Biochemist: The target is the ArnR1-like winged helix-turn-helix domain-containing protein from Methanolobus.

Target sequence: MGSGYIRRSRTAISVEILKTALEGAKKTHIVYSANLNFDMVNRYLEMLEEKGLIERKGNLYVTTSKGKEFQEIAKELGL

Starting minibinder: DISMEILLELFERFKSAGSKKAMIIYAFLLRRMLRMVFGEKNEEEIKELEKLAEKAPKSDKDDKKLLEKIIKIFEKMMKEFEEEEKQ

Co-folded model of the target and the binder:
Amino acid sequence: MGSGYIRRSRTAISVEILKTALEGAKKTHIVYSANLNFDMVNRYLEMLEEKGLIERKGNLYVTTSKGKEFQEIAKELGL
Amino acid sequence: DISMEILLELFERFKSAGSKKAMIIYAFLLRRMLRMVFGEKNEEEIKELEKLAEKAPKSDKDDKKLLEKIIKIFEKMMKEFEEEEKQ
Repeated sequence: MGSGYIRRSRTAISVEILKTALEGAKKTHIVYSANLNFDMVNRYLEMLEEKGLIERKGNLYVTTSKGKEFQEIAKELGL
Repeated sequence: DISMEILLELFERFKSAGSKKAMIIYAFLLRRMLRMVFGEKNEEEIKELEKLAEKAPKSDKDDKKLLEKIIKIFEKMMKEFEEEEKQ
């Protein structure tokens, strides 16, 4: 019953990163916003880039059109 | 894998939808997610799912057979996705 106290899933963290980077975000902003360390953020960004959900533009990470759709679907599910 | 988690959740909601309206909504979201993940690799399966999903709102009596076909296609696509992840 009391399942509201659960660690964030990989999906939830990915959605937070994609949402943070919708208009572009520096890696340090993503680290702070997602409450992760640099090593974890690097692994998430690598995975999200591989899937085409986020892209690097200079010093910024910017959520792609595909990434925007991904996070919108997750939002509809309450994830 | 994050794409698999969303696909599995959408699939479960589609299977357990309490109304045809809810079933249509989850099928639509599921098709969007499948196209995003699989794209051109599984276009034939995605097209067949679209045809089956169009029939679901109009079918009263044999929803079980229609649902079984939809489940089989989804499971095939999920299995192929997992095997691709291992390569």

Structural biologist: Every structure and binding effect here is computed by a prediction model, not measured.

Biochemist: The first trial is M36Y. Met36, on the binder's second helix, rests against target Lys66, Glu69 and Phe70. Would the swap be a predicted gain or loss?

Structural biologist: A large loss, with no reliably placed complex. A rigid aromatic ring may not fit where flexible methionine does. The starting design remains the running best.

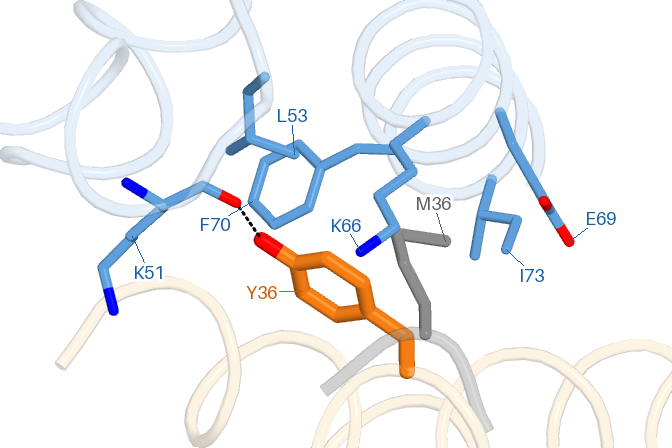
M36Y near target Lys66, Glu69 and Phe70, with the old side chain gray, the new one orange and target residues blue. Dashes in these pictures mark polar contacts in a single prediction; the text counts only contacts that most of the models share.

Biochemist: Next is I2N+E5D+L10F+L29F. On the binder's first helix, Ile2 contacts target Arg10, Thr11, Ser14, Met47, Lys51 and Phe70, Glu5 hydrogen-bonds to Thr11, and Leu10 touches Leu77. Binder Leu29 meets target Glu76. Should I expect binding to change?

Structural biologist: Yes, it is predicted to be much worse, and the binder's position becomes uncertain. Polar asparagine may suit Ile2's partly hydrophobic site poorly, but the four swaps can't be separated.

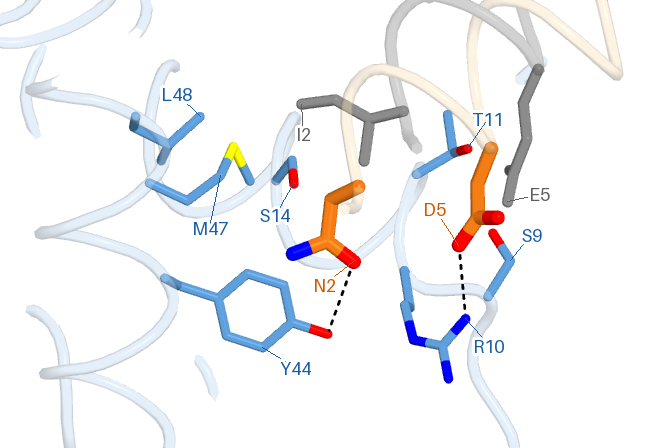
I2N and E5D near target Arg10, Thr11, Ser14 and Met47.

Biochemist: Characterise the outcome of I25R. Ile25, on the binder's second helix, has no consistent target contact.

Structural biologist: Improved predicted binding, so this becomes the running best. Arg25 forms a salt bridge with target Glu76, although binder Arg32 loses touch with target Ile73. The long, positive side chain probably helps by reaching a charge that isoleucine cannot pair with.

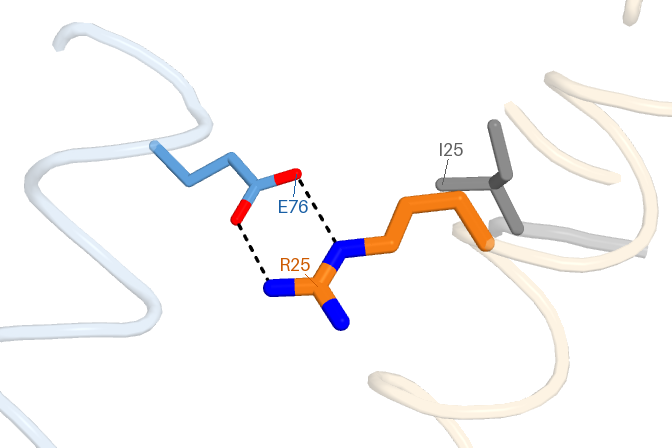
I25R with target Glu76.

Biochemist: Gly18 sits in a binder loop, without a regular partner on the target. Should I prioritize G18K?

Structural biologist: There's no particular reason to, as predicted binding is about the same. Lysine finds no partner either, and the swap isn't kept.

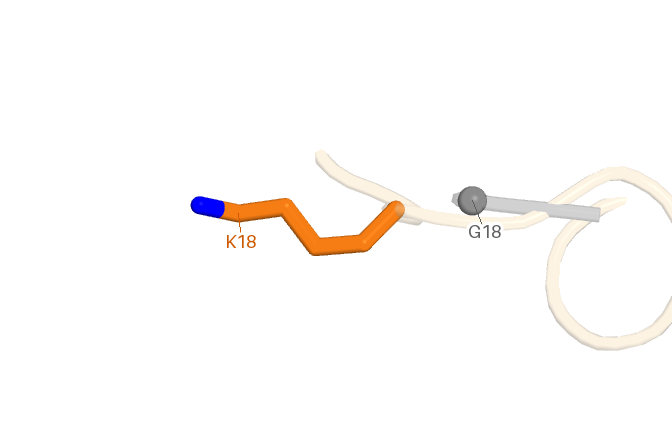
G18K, with no target residue close enough to show.

Biochemist: In the running best, Ile2 nestles among target Arg10, Thr11, Met47, Lys51 and Phe70. Binder Glu5 bonds to target Thr11, Glu9 lies against target Leu77, and Arg32 pairs with target Glu69. Is I2L+E5Y+E9Q+R32L an upgrade?

Structural biologist: No, it's a steep predicted downgrade, with no dependable binding arrangement. Leucine at 32 cannot make a salt bridge, but any of these swaps could contribute.

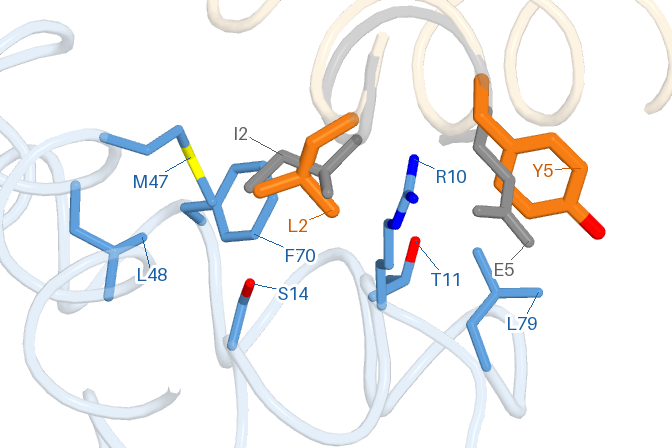
I2L and E5Y near target Arg10, Thr11, Met47 and Phe70.

Biochemist: Ile6, on the binder's first helix, touches target Thr11, Phe70 and Ala74. Would I6L be a gain or a loss?

Structural biologist: A predicted loss. Leu6 keeps Phe70 and Ala74 and adds target Ile73 and Leu77, but gives up Thr11. Binder Arg32 also gains target Glu72 and Ile73. Extra contacts evidently don't guarantee a better fit, and isoleucine's branch near the backbone may suit this spot better.

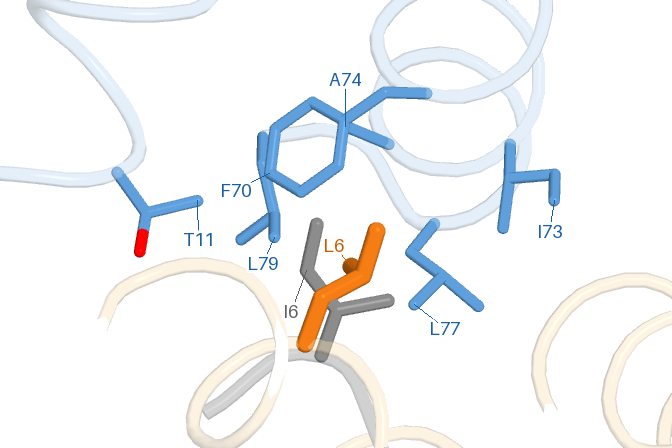
I6L among target Thr11, Phe70, Ile73, Ala74 and Leu77.

Biochemist: E5D alone shortens the binder side chain that hydrogen-bonds to target Thr11. Should I expect that to leave binding intact or change it?

Structural biologist: Leave it intact, by the prediction. Aspartate makes the same bond, and binder Arg32 regains target Ile73. Either acid seems adequate, and Glu5 stays.

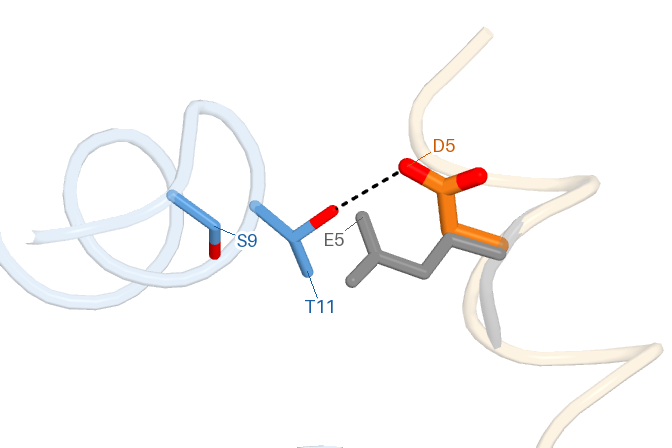
E5D beside target Ser9 and Thr11.

Biochemist: Now M36Y is tried with Arg25 in place. Binder Met36 contacts target Lys66, Glu69 and Phe70, and its backbone hydrogen-bonds to Lys66. How would you characterise the result?

Structural biologist: Impaired predicted binding. Tyr36 bonds to the backbone of target Lys51 and touches Leu53 and Lys66, but leaves Glu69 and Phe70. The new contacts apparently don't repay that loss.

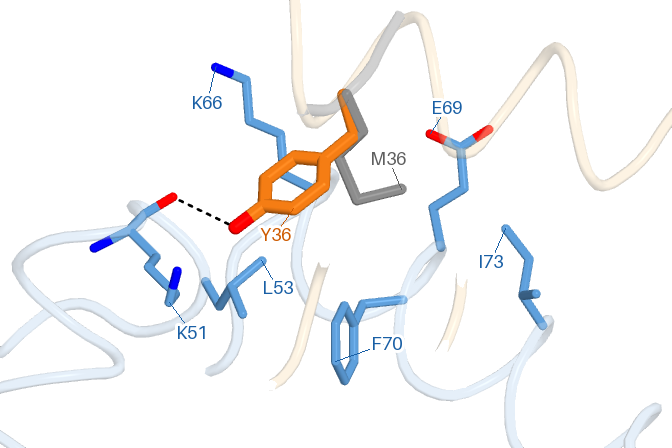
M36Y with target Lys51, Leu53, Lys66, Glu69 and Phe70.

Biochemist: Should I prioritize I2L on its own? It alters the binder residue lodged among target Arg10, Thr11, Met47, Lys51 and Phe70.

Structural biologist: No, predicted binding falls sharply. Leu2 touches the same residues, and binder Arg32 even adds target Glu72 and Ile73, so the contacts don't explain it. The site may need isoleucine's exact shape. This swap could also account for the earlier combination that included it.

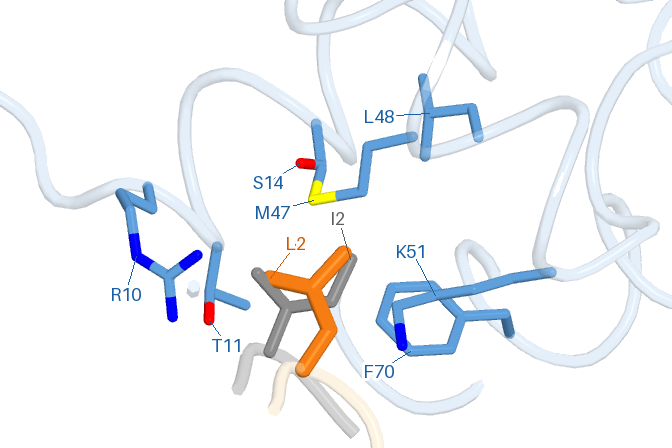
I2L among target Arg10, Thr11, Met47, Lys51 and Phe70.

Biochemist: Arg13, on the binder's first helix, lies against target Leu77 and hydrogen-bonds to its backbone. Is R13I an upgrade over the running best?

Structural biologist: No, it's a major predicted downgrade, and the complex can't be placed with confidence. Isoleucine lacks arginine's reach and its side-chain hydrogen bonding, and either might matter here.

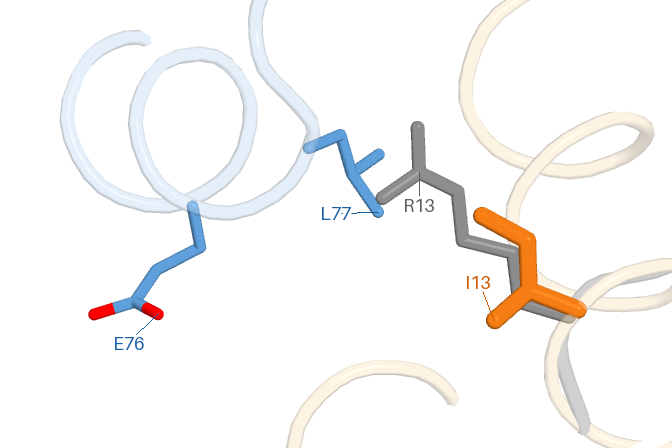
R13I near target Glu76 and Leu77.

Biochemist: Take I2E+E9D+Y26L+R32K. Binder Ile2 occupies its site by target Met47 and Phe70, Glu9 and Tyr26 both touch target Leu77, and Arg32 pairs with target Glu69. Gain or loss?

Structural biologist: A heavy predicted loss, and the binder sits differently. Glu2 only grazes target Ser9, Asp9 has no lasting contact, and Leu26 just brushes Leu77. Lys32 keeps the salt bridge and touches target Ile73. A charge in Ile2's site is a plausible cause, though it isn't isolated.

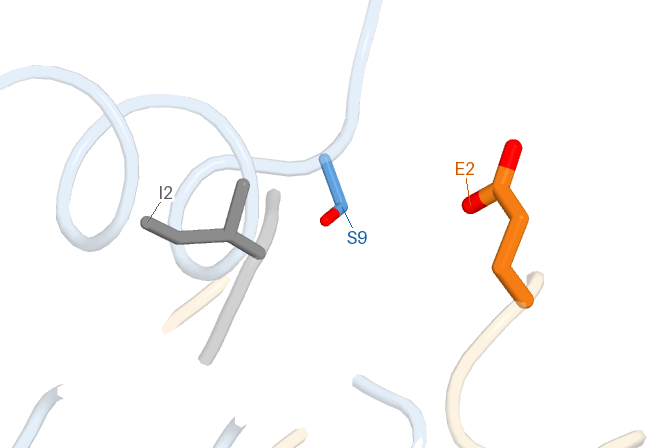
I2E near target Ser9, with the old binder superimposed on the variant's pose.

Biochemist: Next is S3F+L29A+M36L+E40D. Binder Ser3 skims target Lys51 and Phe70, Leu29 meets target Glu76, and Met36 contacts target Lys66, Glu69 and Phe70. Glu40, in a binder loop, has no steady partner. Should I expect a change?

Structural biologist: Yes, for the better in the prediction, and all four swaps enter the running best. Phe3 settles against target Lys51, Leu53 and Phe70. Ala29 still touches Glu76, Leu36 keeps methionine's neighbours without the backbone bond, and Asp40 remains unengaged. Binder Ile6 gains target Leu77, while Arg32 trades its packing on Glu69 for Ile73, keeping the salt bridge. Phenylalanine covering hydrophobic surface is an attractive explanation, but the credit belongs to the set.

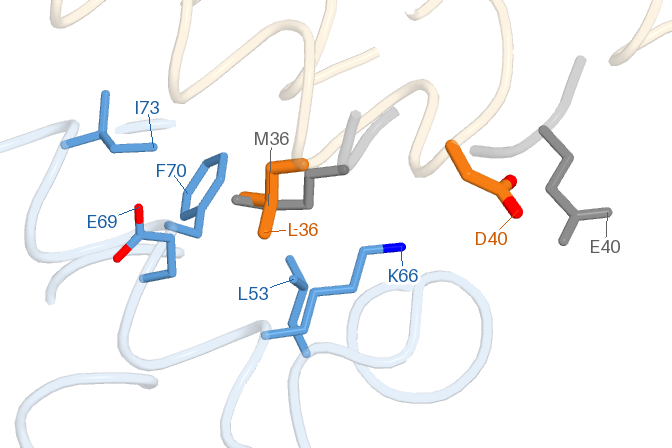
M36L and E40D, with target Leu53, Lys66, Glu69 and Phe70.

Biochemist: Characterise D1R+A29Y+M33A+E85Y. Binder Asp1 forms a salt bridge with target Lys51, Ala29 touches target Glu76, and Met33 lies on target Phe70 and Ile73. Glu85, on the binder's fourth helix, currently has no firm contact.

Structural biologist: Impaired predicted binding. Arg1 loses the bridge and sits near the like charge of target Arg10, while Ala33 hardly reaches Ile73. Tyr29 adds Ile73, Tyr85 hydrogen-bonds to Lys51, and binder Arg32 leaves Ile73 for target Glu72. Repulsion and lost hydrophobic packing may outweigh the additions, though their shares are unknown.

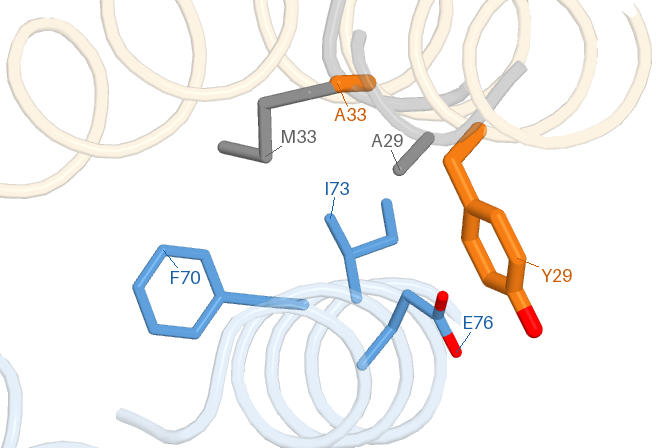
A29Y and M33A near target Phe70, Ile73 and Glu76.

Biochemist: Tyr26, on the binder's second helix, now only brushes target Glu76. Should I prioritize Y26F?

Structural biologist: No particular reason, since predicted binding barely moves. Phe26 rests more fully against Glu76, and the hydroxyl seems dispensable. Tyr26 stays.

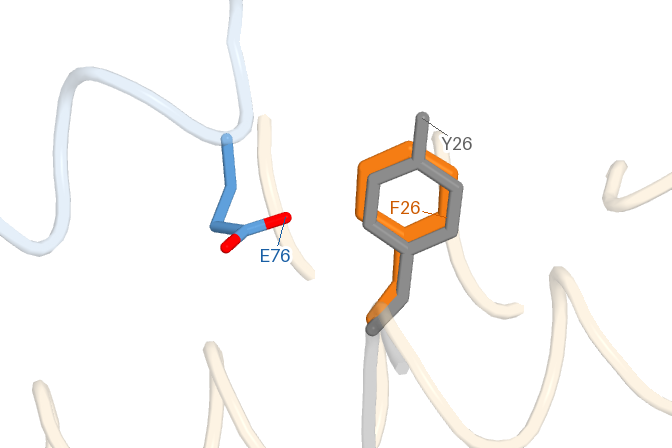
Y26F beside target Glu76.

Biochemist: Glu44, on the binder's third helix, makes no sustained target contact. Is E44P an upgrade?

Structural biologist: No, it's a predicted sideways move and isn't kept. Pro44 also stays clear of the target. Proline can disrupt helices, but may be tolerated because this position lies near the helix's start.

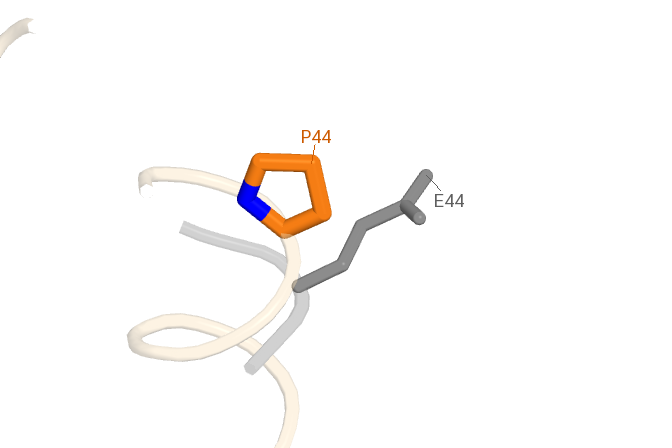
E44P, with no target residue near enough to draw.

Biochemist: Would E9Q alone be a gain or a loss? Binder Glu9 leans on target Leu77.

Structural biologist: Neither, according to the prediction. Gln9 keeps the contact, which suggests it depends on the side chain's carbon stretch more than its charge. Glu9 is retained.

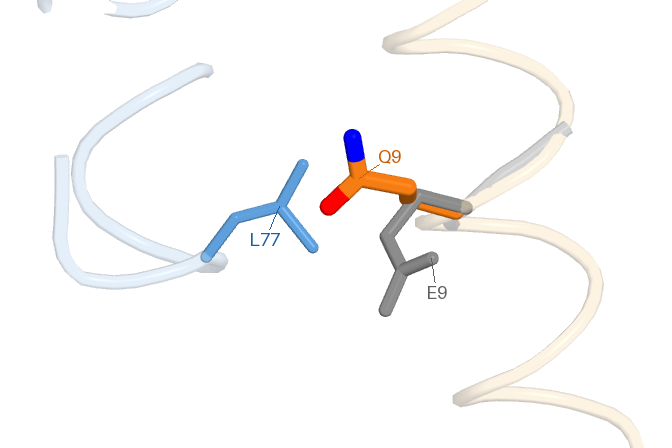
E9Q against target Leu77.

Biochemist: Ala53, on the binder's third helix, has no regular target contact. Should I expect A53V to leave binding intact or change it?

Structural biologist: Change it, greatly for the better in the prediction, making this the running best. Val53 doesn't engage the target either, so the contacts offer no explanation. It might fill space within the binder and steady the binding helices, but that is conjecture.

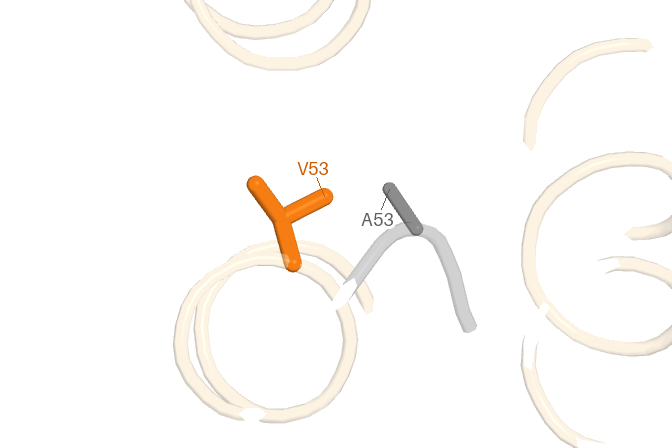
A53V, with no target residue within drawing range.

Biochemist: Which design is best overall?

Structural biologist: That one, carrying S3F+I25R+L29A+M36L+E40D+A53V. Its interface is confidently modelled, and its predicted binding is far better than the starting design's.

Final sequence: DIFMEILLELFERFKSAGSKKAMIRYAFALRRMLRLVFGDKNEEEIKELEKLVEKAPKSDKDDKKLLEKIIKIFEKMMKEFEEEEKQ

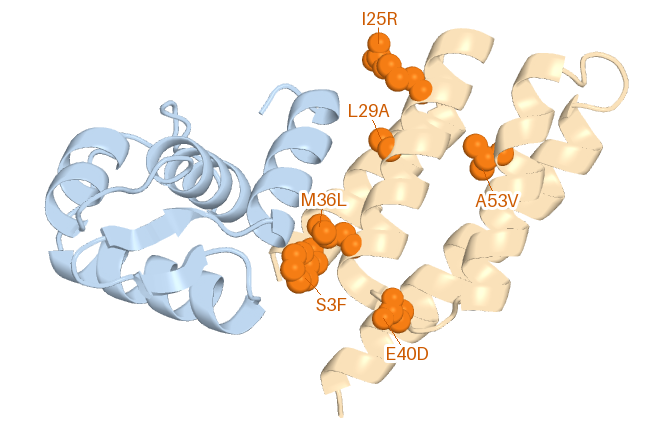
The final complex, with the target pale blue, the binder pale orange and side chains that differ from the start as orange spheres.

Biochemist: So what does this target want from a binder?

Structural biologist: The predictions favor two helices covering the hydrophobic surface around target Met47, Phe70, Ile73 and Leu77. On the binder, they favor isoleucine at 2 and 6, where even leucine costs predicted binding. Phe3, Met33 and leucine or methionine at 36 extend that cover, though Phe3, Leu36 and changes to Met33 appear only in combinations. Arg13 is favored against target Leu77, even though its hydrogen bond is absent from the final model.

Around the edge, the favored design pairs binder Asp1 with target Lys51, Arg25 with target Glu76, and Arg32 with target Glu69. Binder position 5 accepts either acid for bonding to target Thr11, and position 9 accepts glutamate or glutamine. Away from the interface, valine is favored at binder position 53.

The predictions argue against replacing Ile2, and against isoleucine at 13 or tyrosine at 36. Less certainly, they disfavor a positive charge at binder position 1 and a small side chain at 33.